User: The target is outer membrane protein assembly factor BamE from Ignavibacteria, possibly just one domain, and the binder is an antibody Fv.

Target: MKVFFIAVLFLSVSLSAQNKITKQEYDSQYDSLLKAKETLLSQKEELKKEINLLEDKKEELEQKLQDCLPSFFIKKYGREIGNRIAAGRVWTGMTEEMLLDSYGKPDKVNRNKEKWGTFAQYYYGKIIFFFRDGKLIEWEEKK

Starting design: VH: QVQLQQSGPELVRPGVSVKISCKGSGYFFRRHDIHWVKQSHAESLEWIGVINPGNADRNYNQKFKDKATMTVDISSSTAYLELARLTSEDSAIYYCARDFVSPGKLAYWGQGTLVTVSS VL: DIVMTQTPKFLLVSAGDKVTITCKASQSIDDELTWYQQKPGQSPKLLIYYANLRKAGVPDRFTGSGYGTDFTFTISTVQAEDLAVYFCQQGYSDTLTFGGGTKVEIK

In silico complex, binder last:
Amino acid sequence: MKVFFIAVLFLSVSLSAQNKITKQEYDSQYDSLLKAKETLLSQKEELKKEINLLEDKKEELEQKLQDCLPSFFIKKYGREIGNRIAAGRVWTGMTEEMLLDSYGKPDKVNRNKEKWGTFAQYYYGKIIFFFRDGKLIEWEEKK
Amino acid sequence: QVQLQQSGPELVRPGVSVKISCKGSGYFFRRHDIHWVKQSHAESLEWIGVINPGNADRNYNQKFKDKATMTVDISSSTAYLELARLTSEDSAIYYCARDFVSPGKLAYWGQGTLVTVSS
Amino acid sequence: DIVMTQTPKFLLVSAGDKVTITCKASQSIDDELTWYQQKPGQSPKLLIYYANLRKAGVPDRFTGSGYGTDFTFTISTVQAEDLAVYFCQQGYSDTLTFGGGTKVEIK
């Protein structure tokens, strides 16, 4: 019974202490929170302006890259293949290097070497590219 | 310059399926999602879903989950929307659209494909 | 689904007038609101994203504001080429939804 009596007394004292802030202290805390809110709103607006500029800049840079890639890949692979790679296309018979140039970095690559051929699987999320002897045979979406 | 070129108009009978194409060019097709949007009339746009050409992930509006099938052919940089068991309520213009930098901001649109389901 | 209620449905204005279009979301979407313009016979064109950010090349007369549930799109001095249907769209949820559209005509 002592424990319950002490707990009730303790809770009563705590509640009394919380209720005794001054009007001046309350008004000061309220003003401080208003200023913090204004600062955070200003910072939010600055970040949104940066997002706007970065989104525009990223679109600009992607366009410049798209404009330059055809000439780079035409030098590397010739006009027909170079243009396909610059556009991010895939086709049967393309090399592994061509896939990397066209489709980018895979999530995973499995390789095995057999007496009848060298095989590789390139994983891009649910998409799997199947290579035999360095040439793309097919691709599929796994379920 | 980003372009989304859609297949031409379709006039079909009820109960038939139709498959609309959307060919992307002027950008890295694998790096940007393709959205599909239905416009039943001038003041009605409905989002059908989105497909990621780079990994084949899809998200459908529940309303269209049994109606629409989104696919991509990465060999031709082409997205497809298949509409099954057509009724007069499926008569609309169907758009493909590409995201801006941020998801869900449809910055680039195809010219639209009119599907007419006649009785 | 988040319902987007767009008002008014129709505006007939003179060139030089101020146009104000309101979009209300059925729940908070923070600032995930996009505004589109669709001119007759054309596809939609993105004008404003994140409620108030203009896409590059969009004229200064187009502005957006709002946060949470209540959003406003304004054309400060409407011009003849602004004849279009305007749509809001939320991107907050996994399912994108559009407002019902506002047809703006110039007399």
């Amino acid at each position: 019974m002592k424990v319950f009596f002490i707990a009730v007394l303790f809770l009563s004292v705590s509640l009394s202490a919380q209720n005794k802030i001054t009007k001046q202290e309350y008004d000061s805390q309220y003003d401080s929170l208003l200023k913090a809110k204004e600062t955070l709103l200003s910072q939010k607006e600055e970040l949104k302006k940066e997002i706007n500029l970065l989104e525009d800049k990223k679109e600009e840079l992607e366009q410049k890259l798209q404009d330059c890639l055809p000439s780079f890949f035409i030098k590397k692979y010739g006009r027909e293949i170079g243009n396909r790679i610059a556009a991010g296309r895939v086709w049967t018979g393309m090399t592994e290097e061509m896939l990397l140039d066209s489709y980018g970095k895979p999530d995973k690559v499995n390789r095995n070497k057999e007496k009848w051929g060298t095989f590789a699987q390139y994983y891009y999320g649910k998409i799997i590219f199947f290579f035999r002897d360095g040439k793309l045979i097919e691709w599929e979406e796994k379920k | 310059q980003v372009q989304l070129q859609q297949s031409g108009p379709e006039l079909v009978r009820p109960g038939v399926s139709v498959k609309i194409s959307c060919k992307g060019s002027g950008y890295f097709f694998r790096r940007h999602d393709i959205h599909w949007v239905k416009q039943s009339h001038a003041e009605s746009l409905e989002w059908i879903g989105v497909i990621n050409p780079g990994n084949a992930d899809r998200n459908y509006n529940q309303k269209f989950k049994d109606k629409a099938t989104m696919t991509v052919d990465i060999s031709s940089s082409t997205a497809y929307l298949e509409l099954a068991r057509l009724t007069s309520e499926d008569s609309a213009i169907y758009y493909c659209a590409r995201d801006f930098v941020s998801p869900g901001k449809l910055a680039y649109w195809g010219q639209g494909t009119l599907v007419t389901v006649s009785s | 689904d988040i319902v987007m209620t767009q008002t008014p449905k129709f505006l007939l204005v003179s060139a030089g007038d101020k146009v104000t279009i309101t979009c209300k979301a059925s729940q908070s979407i923070d600032d995930e609101l996009t505004w589109y313009q669709q001119k007759p016979g054309q596809s939609p064109k993105l004008l404003i994203y994140y409620a108030n950010l203009r896409k590059a090349g969009v004229p200064d007369r187009f502005t957006g504001s709002g946060y949470g549930t209540d959003f406003t799109f304004t054309i400060s001095t409407v011009q003849a080429e602004d004849l279009a249907v305007y749509f809001c769209q939320q991107g907050y949820s996994d399912t994108l939804t559009f407002g019902g559209g506002t047809k703006v005509e110039i007399k």

How does it sit?

Model: All the structures and effects here come from computer predictions of the interface, not from measurement. Numbering runs sequentially along each chain.

The light chain and heavy CDR-H3 lie along a target helix bearing K48, N52, E55 and E59. Heavy CDR-H1 reaches target E62, S102 and Y103, while CDR-H2 meets target K126, I127 and E141. Heavy framework I74 rests against target V90, Y103, F129 and W139.

User: How would you categorise heavy H32->N, heavy G54->L and light D31->E together?

Model: Predicted to be about affinity-neutral, so the start remains the running best. Heavy N32 loses the histidine's hydrogen bond to target E62, while heavy L54 gains packing and a backbone hydrogen bond with target Y103. The longer light E31 pairs with target K44 as well as K48. Gains and losses may cancel.

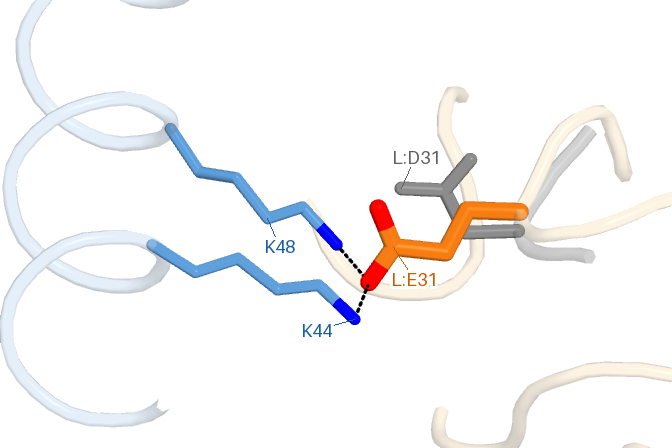
Light D31->E beside target K44 and K48, with the old side chain gray, the new one orange and target residues blue. Dashes in these pictures mark polar contacts in a single prediction; a bond that most other predictions lack is treated as absent in the text.

User: Do heavy R30->N and light E32->K leave binding intact?

Model: Yes, and they are predicted to improve it, so both are kept. In CDR-H1, N30 retains the arginine's contacts with target Y103 and the S102 backbone, and adds packing against target G88. Heavy F29 and S77 gain hydrogen bonds to target A87 and R89. The shorter side chain may let the loop settle closer. Light 32 makes no lasting contact either way, but its contribution cannot be separated.

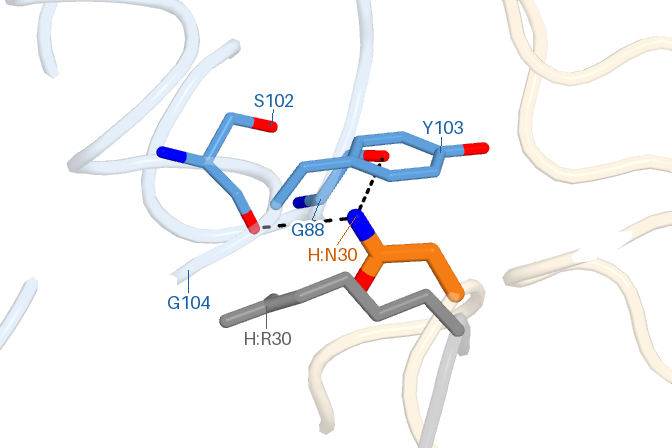
Heavy R30->N near target G88, S102 and Y103.

User: Imagine the running best with heavy F28->S and light Y49->R. How would its affinity compare?

Model: Higher, by prediction, and both carry forward. Heavy 28 exchanges packing against target L69 and A86 for a hydrogen bond to the A86 backbone. Light framework position 49 trades a hydrogen bond to target N52 for salt bridges with D56 and E59, plausibly a good match for this acidic stretch of helix.

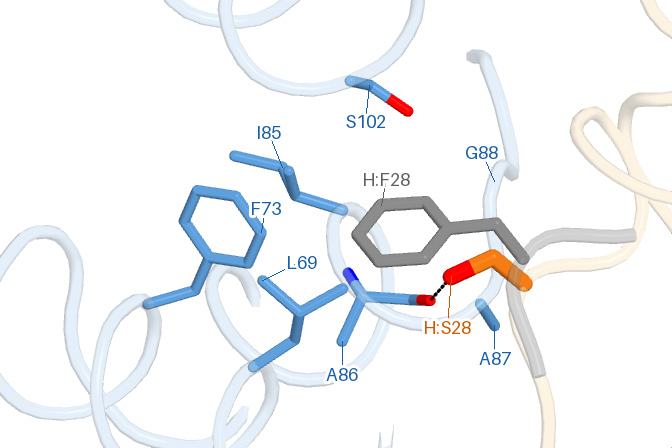
Heavy F28->S near target L69, A86 and A87.

User: What do heavy R31->M, heavy G54->N and light N52->I do to complex formation?

Model: It is predicted to be strongly disfavoured, so the running best stands. Heavy R31 and light N52 hydrogen-bond to the target's S102 backbone and N52, respectively, which hydrophobic side chains cannot readily do. Heavy G54 only grazes the target. With no reliable pose for the mutant, the cause is uncertain.

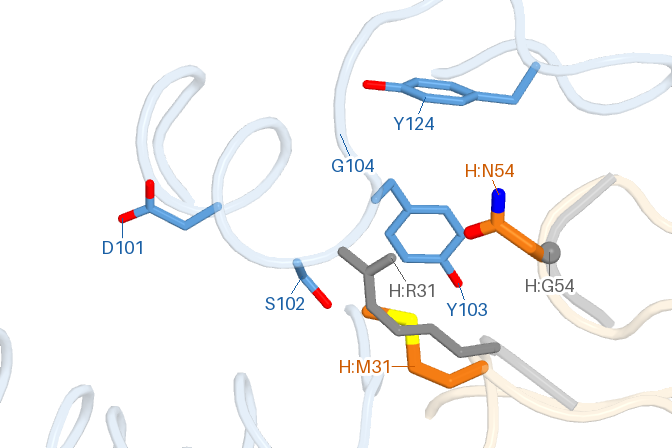
Heavy R31->M and G54->N laid onto the earlier pose, near target D101, S102, Y103 and Y124.

User: Where would you class heavy R58->L, F100->L and S102->D?

Model: As sharply affinity-reducing in the model, and they are dropped. Leucine cannot keep heavy R58's salt bridge to target E141. In CDR-H3, the phenylalanine lying against target E59 shrinks, and an acid appears near that same glutamate. Any of these could hurt, and no dependable pose emerges.

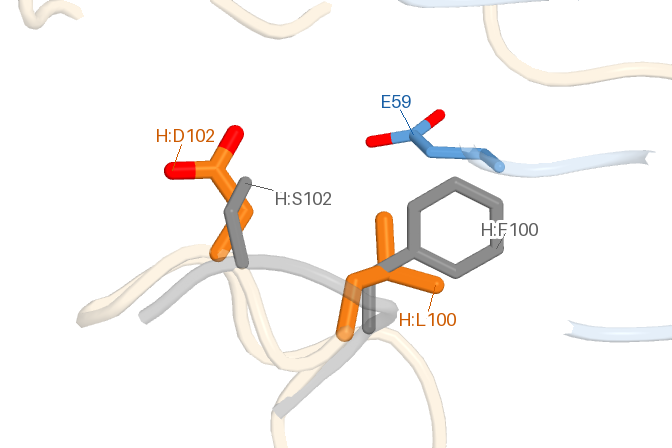
Heavy S102->D and F100->L laid onto the earlier pose, near target E59.

User: Does binding survive heavy N30->D and R58->H?

Model: It is predicted to be badly impaired, so neither stays. Aspartate lacks the amide hydrogens that heavy N30 can offer target S102, and histidine is shorter than arginine and mostly uncharged, a poor partner for target E141. These are inferences, since the mutant's placement is unresolved.

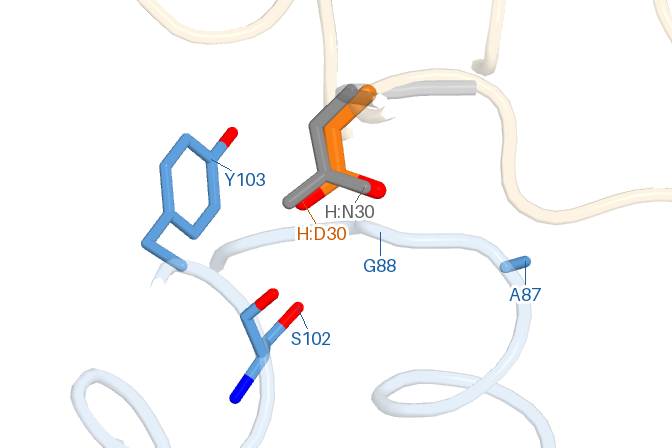
Heavy N30->D laid onto the earlier pose, near target G88, S102 and Y103.

User: How would a version with heavy N30->T and V101->K compare?

Model: Its predicted affinity is lower, and it is set aside. Heavy T30 still touches target Y103 but loses G88 and S102. Heavy K101 gives up the valine's packing against target E59 and E62 without finding a steady partner. A new salt bridge from heavy K105 to target E55 apparently does not compensate.

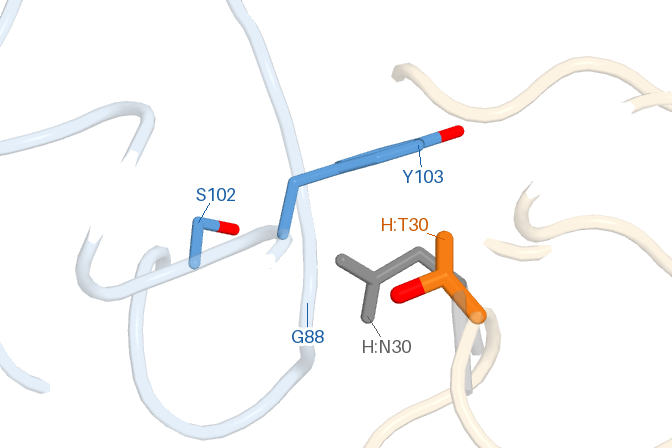
Heavy N30->T near target G88, S102 and Y103.

User: What is the forecast for heavy S28->F and N30->K?

Model: Complex formation is predicted to be disfavoured, leaving the running best unchanged. Heavy F28 lies against target E62, L65, Q66 and L69, and heavy K30 bonds to the target Y103 backbone. However, the hydrogen bonds to target A86, A87, R89 and S102 disappear, suggesting that they matter more than the added packing.

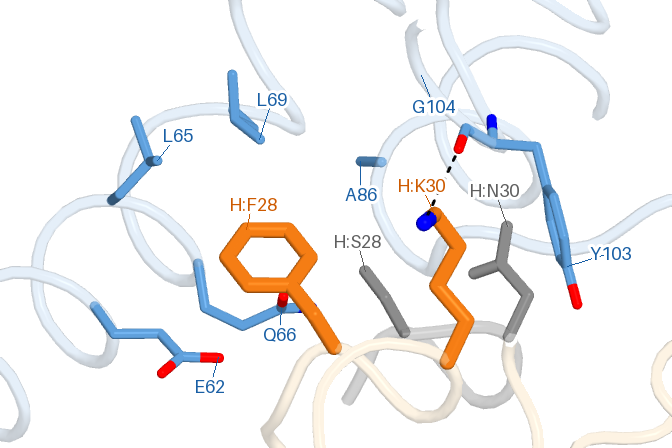
Heavy S28->F and N30->K near target E62, L65, Q66, L69 and Y103.

User: Which category fits heavy D57->E?

Model: Affinity-enhancing, by prediction, and it joins the running best. In CDR-H2, the aspartate only brushes target K126, whereas glutamate packs against it and forms a salt bridge. One extra methylene probably supplies the reach. Contacts also shift at target E59, which gains heavy R98 and Y108 and loses light R49.

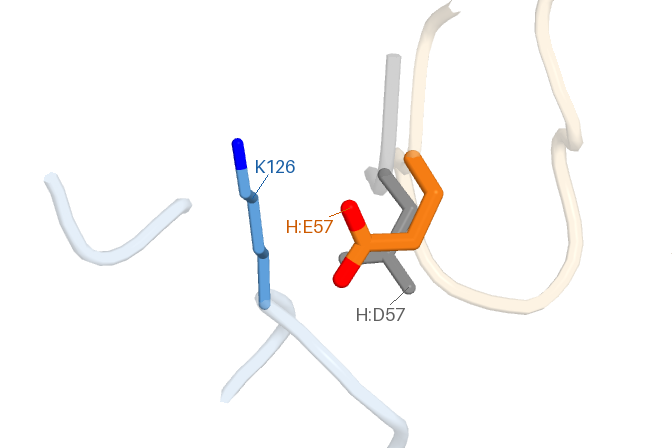
Heavy D57->E beside target K126.

User: Does binding hold up with heavy S28->Y and N30->T?

Model: No, it is predicted to suffer greatly, and both are discarded. Heavy Y28 keeps a backbone bond to target Q66 and adds contacts with L69, A86 and D101. But heavy T30 loses the bonds to target G88 and S102, and heavy F29 releases target A87. Again, added bulk seems a poor exchange for backbone hydrogen bonds.

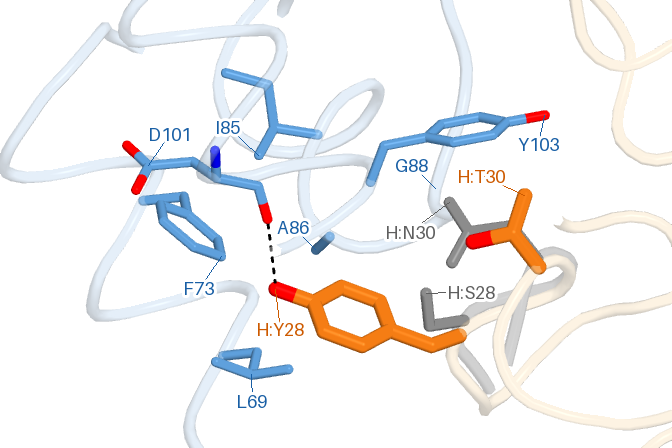
Heavy S28->Y and N30->T near target L69, A86, G88, D101 and Y103.

User: Suppose the running best carries heavy Y27->H and N55->L. What of its affinity?

Model: It is expected to be lower, so they are not adopted. Heavy H27 loses most of the tyrosine's packing against target Q66. Heavy L55 keeps its backbone bond to target K126 and adds packing against Y124 and G125, but heavy E57's salt bridge and heavy P53's bond to target Y103 vanish. The leucine may nudge CDR-H2 out of place.

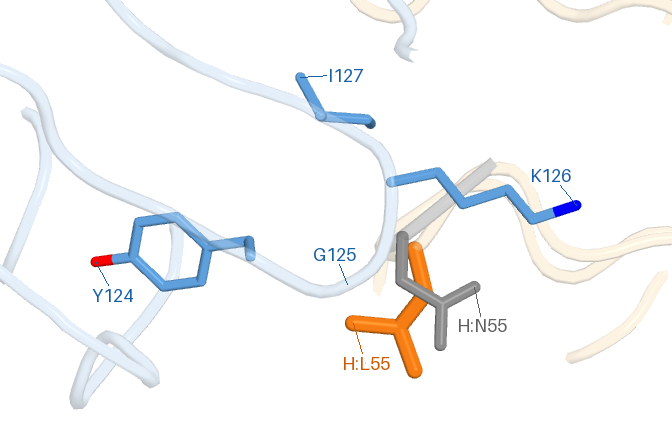
Heavy N55->L near target Y124, G125 and K126.

User: How does the complex fare with heavy R31->N and N55->Q?

Model: Its formation is predicted to be heavily disfavoured, and neither is kept. Heavy R31 only skims target Q66 in the running best, and heavy N55 binds target K126 through its backbone, which glutamine could also do. The mutant has no trustworthy pose, and the old contacts do not explain the drop.

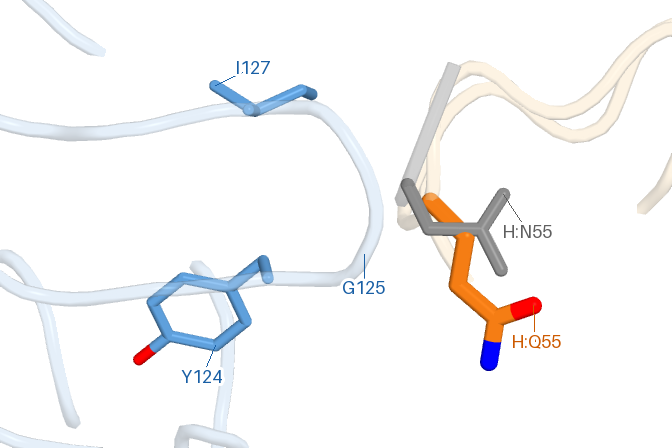
Heavy N55->Q laid onto the earlier pose, near target Y124, G125 and I127.

User: How would you categorise heavy S102->Y?

Model: As strongly affinity-reducing in the prediction, so serine stays. Its hydrogen bond to target E55 becomes a packing contact, and neighbouring heavy V101 loses touch with that glutamate. This spot in CDR-H3 seems to suit a small hydrogen-bond donor better than a ring.

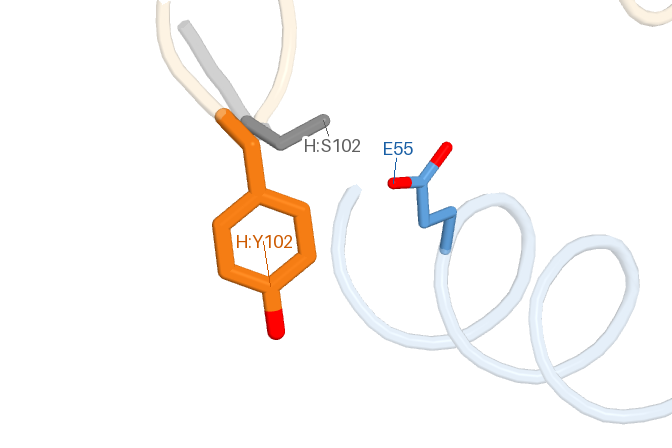
Heavy S102->Y beside target E55.

User: Does heavy R58->S leave binding intact?

Model: No, the predicted impairment is large, so arginine stays. The salt bridge to target E141 is gone, and serine makes no lasting contact. This lone replacement points to a need for a long, positive side chain, consistent with the earlier leucine and histidine mutants.

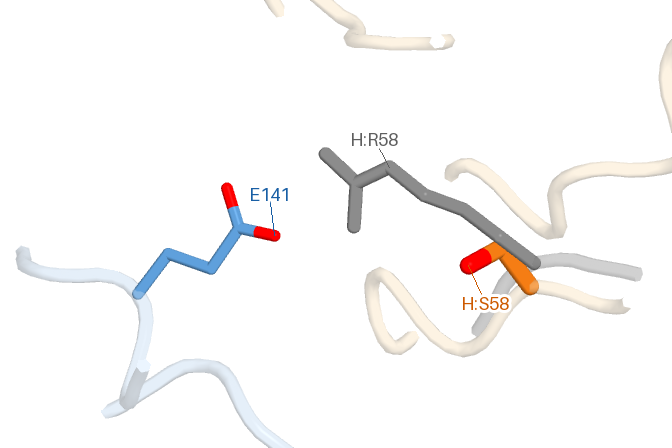
Heavy R58->S near target E141.

User: Picture heavy Y27->G, heavy F29->Y and light N52->Y. How would affinity compare?

Model: It is predicted to be far lower, and the running best holds. Glycine removes the ring against target Q66, heavy 29 gains a hydroxyl at the residue bonded to target A87, and a bulky ring replaces the light asparagine bonded to target E45 and K48. Without a credible pose, the blame cannot be assigned.

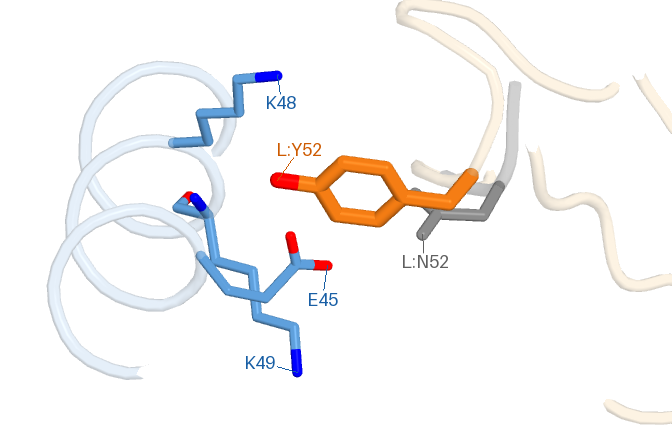
Light N52->Y laid onto the earlier pose, near target E45, K48 and K49.

User: What would heavy A56->L, heavy L106->R and light N52->D do to complex formation?

Model: It is predicted to be favoured, and all three carry forward. Heavy L56 offers more hydrophobic surface to target I127 and E141, which alanine already touches. Heavy R106 lies against target E59, where leucine has no steady contact. Light D52 forms a salt bridge with target K48, though it also sits near the like-charged E45. The gain comes despite heavy E57 and R98 losing their salt bridges, and no replacement can be credited alone.

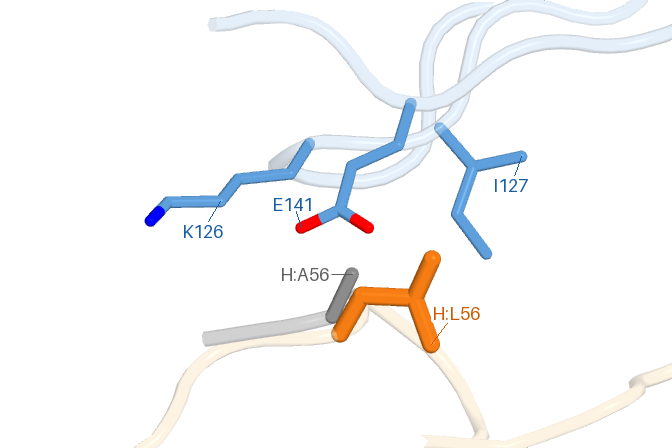
Heavy A56->L near target K126, I127 and E141.

User: And which category fits heavy P53->Y and G104->L?

Model: Strongly affinity-reducing, as modelled, so both are left out. Heavy 53 loses its backbone bond to target Y103, and the tyrosine makes only glancing contact. Heavy 104 trades a backbone bond with target E59 for packing against E55. Proline and glycine may give these loops the shapes those bonds need.

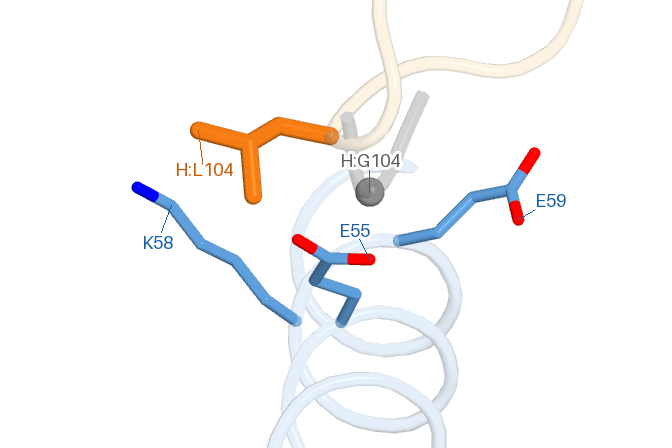
Heavy G104->L near target E55, K58 and E59.

User: Which design comes out best overall?

Model: The one with heavy F28->S, R30->N, A56->L, D57->E and L106->R, plus light E32->K, Y49->R and N52->D. It is predicted to bind far better than the start, with a confidently modelled interface.

Final design: VH: QVQLQQSGPELVRPGVSVKISCKGSGYSFNRHDIHWVKQSHAESLEWIGVINPGNLERNYNQKFKDKATMTVDISSSTAYLELARLTSEDSAIYYCARDFVSPGKRAYWGQGTLVTVSS VL: DIVMTQTPKFLLVSAGDKVTITCKASQSIDDKLTWYQQKPGQSPKLLIRYADLRKAGVPDRFTGSGYGTDFTFTISTVQAEDLAVYFCQQGYSDTLTFGGGTKVEIK

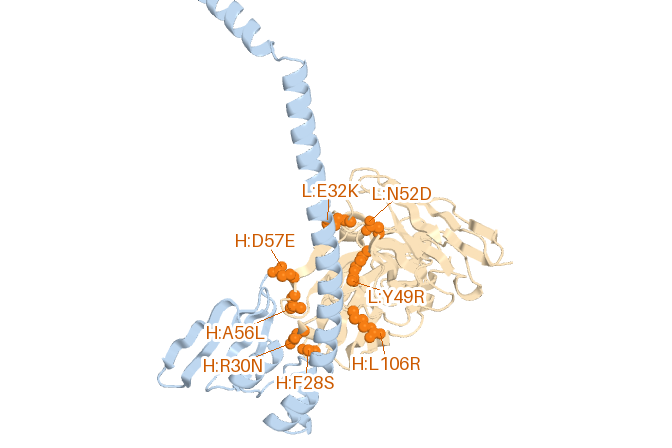
The whole final complex, with the target pale blue, the binder pale orange and side chains that differ from the start as orange spheres.

User: What does this target want from a binder?

Model: The predictions favour compact polar residues at heavy 28 and 30, serine and asparagine, with CDR-H1 hydrogen-bonded to the target backbone at A86 to G88 and S102. In CDR-H2, they favour arginine at heavy 58 for target E141 and glutamate at heavy 57 beside target K126. Hydrophobic heavy L56 and I74 cover target I127, and I74 also lies against the nearby aromatics, though it is never varied.

Along the helix, the favoured design matches charge: light D31 and D52 face target K48, while light R49, light K55 and heavy R106 face the acidic E55, D56 and E59.

The clearest things to avoid are losing heavy R58 and putting tyrosine at heavy 102. Replacing heavy Y27, N30, P53, N55 or G104, or placing rings at heavy 28, also looks unfavourable, although that evidence comes only from combined replacements.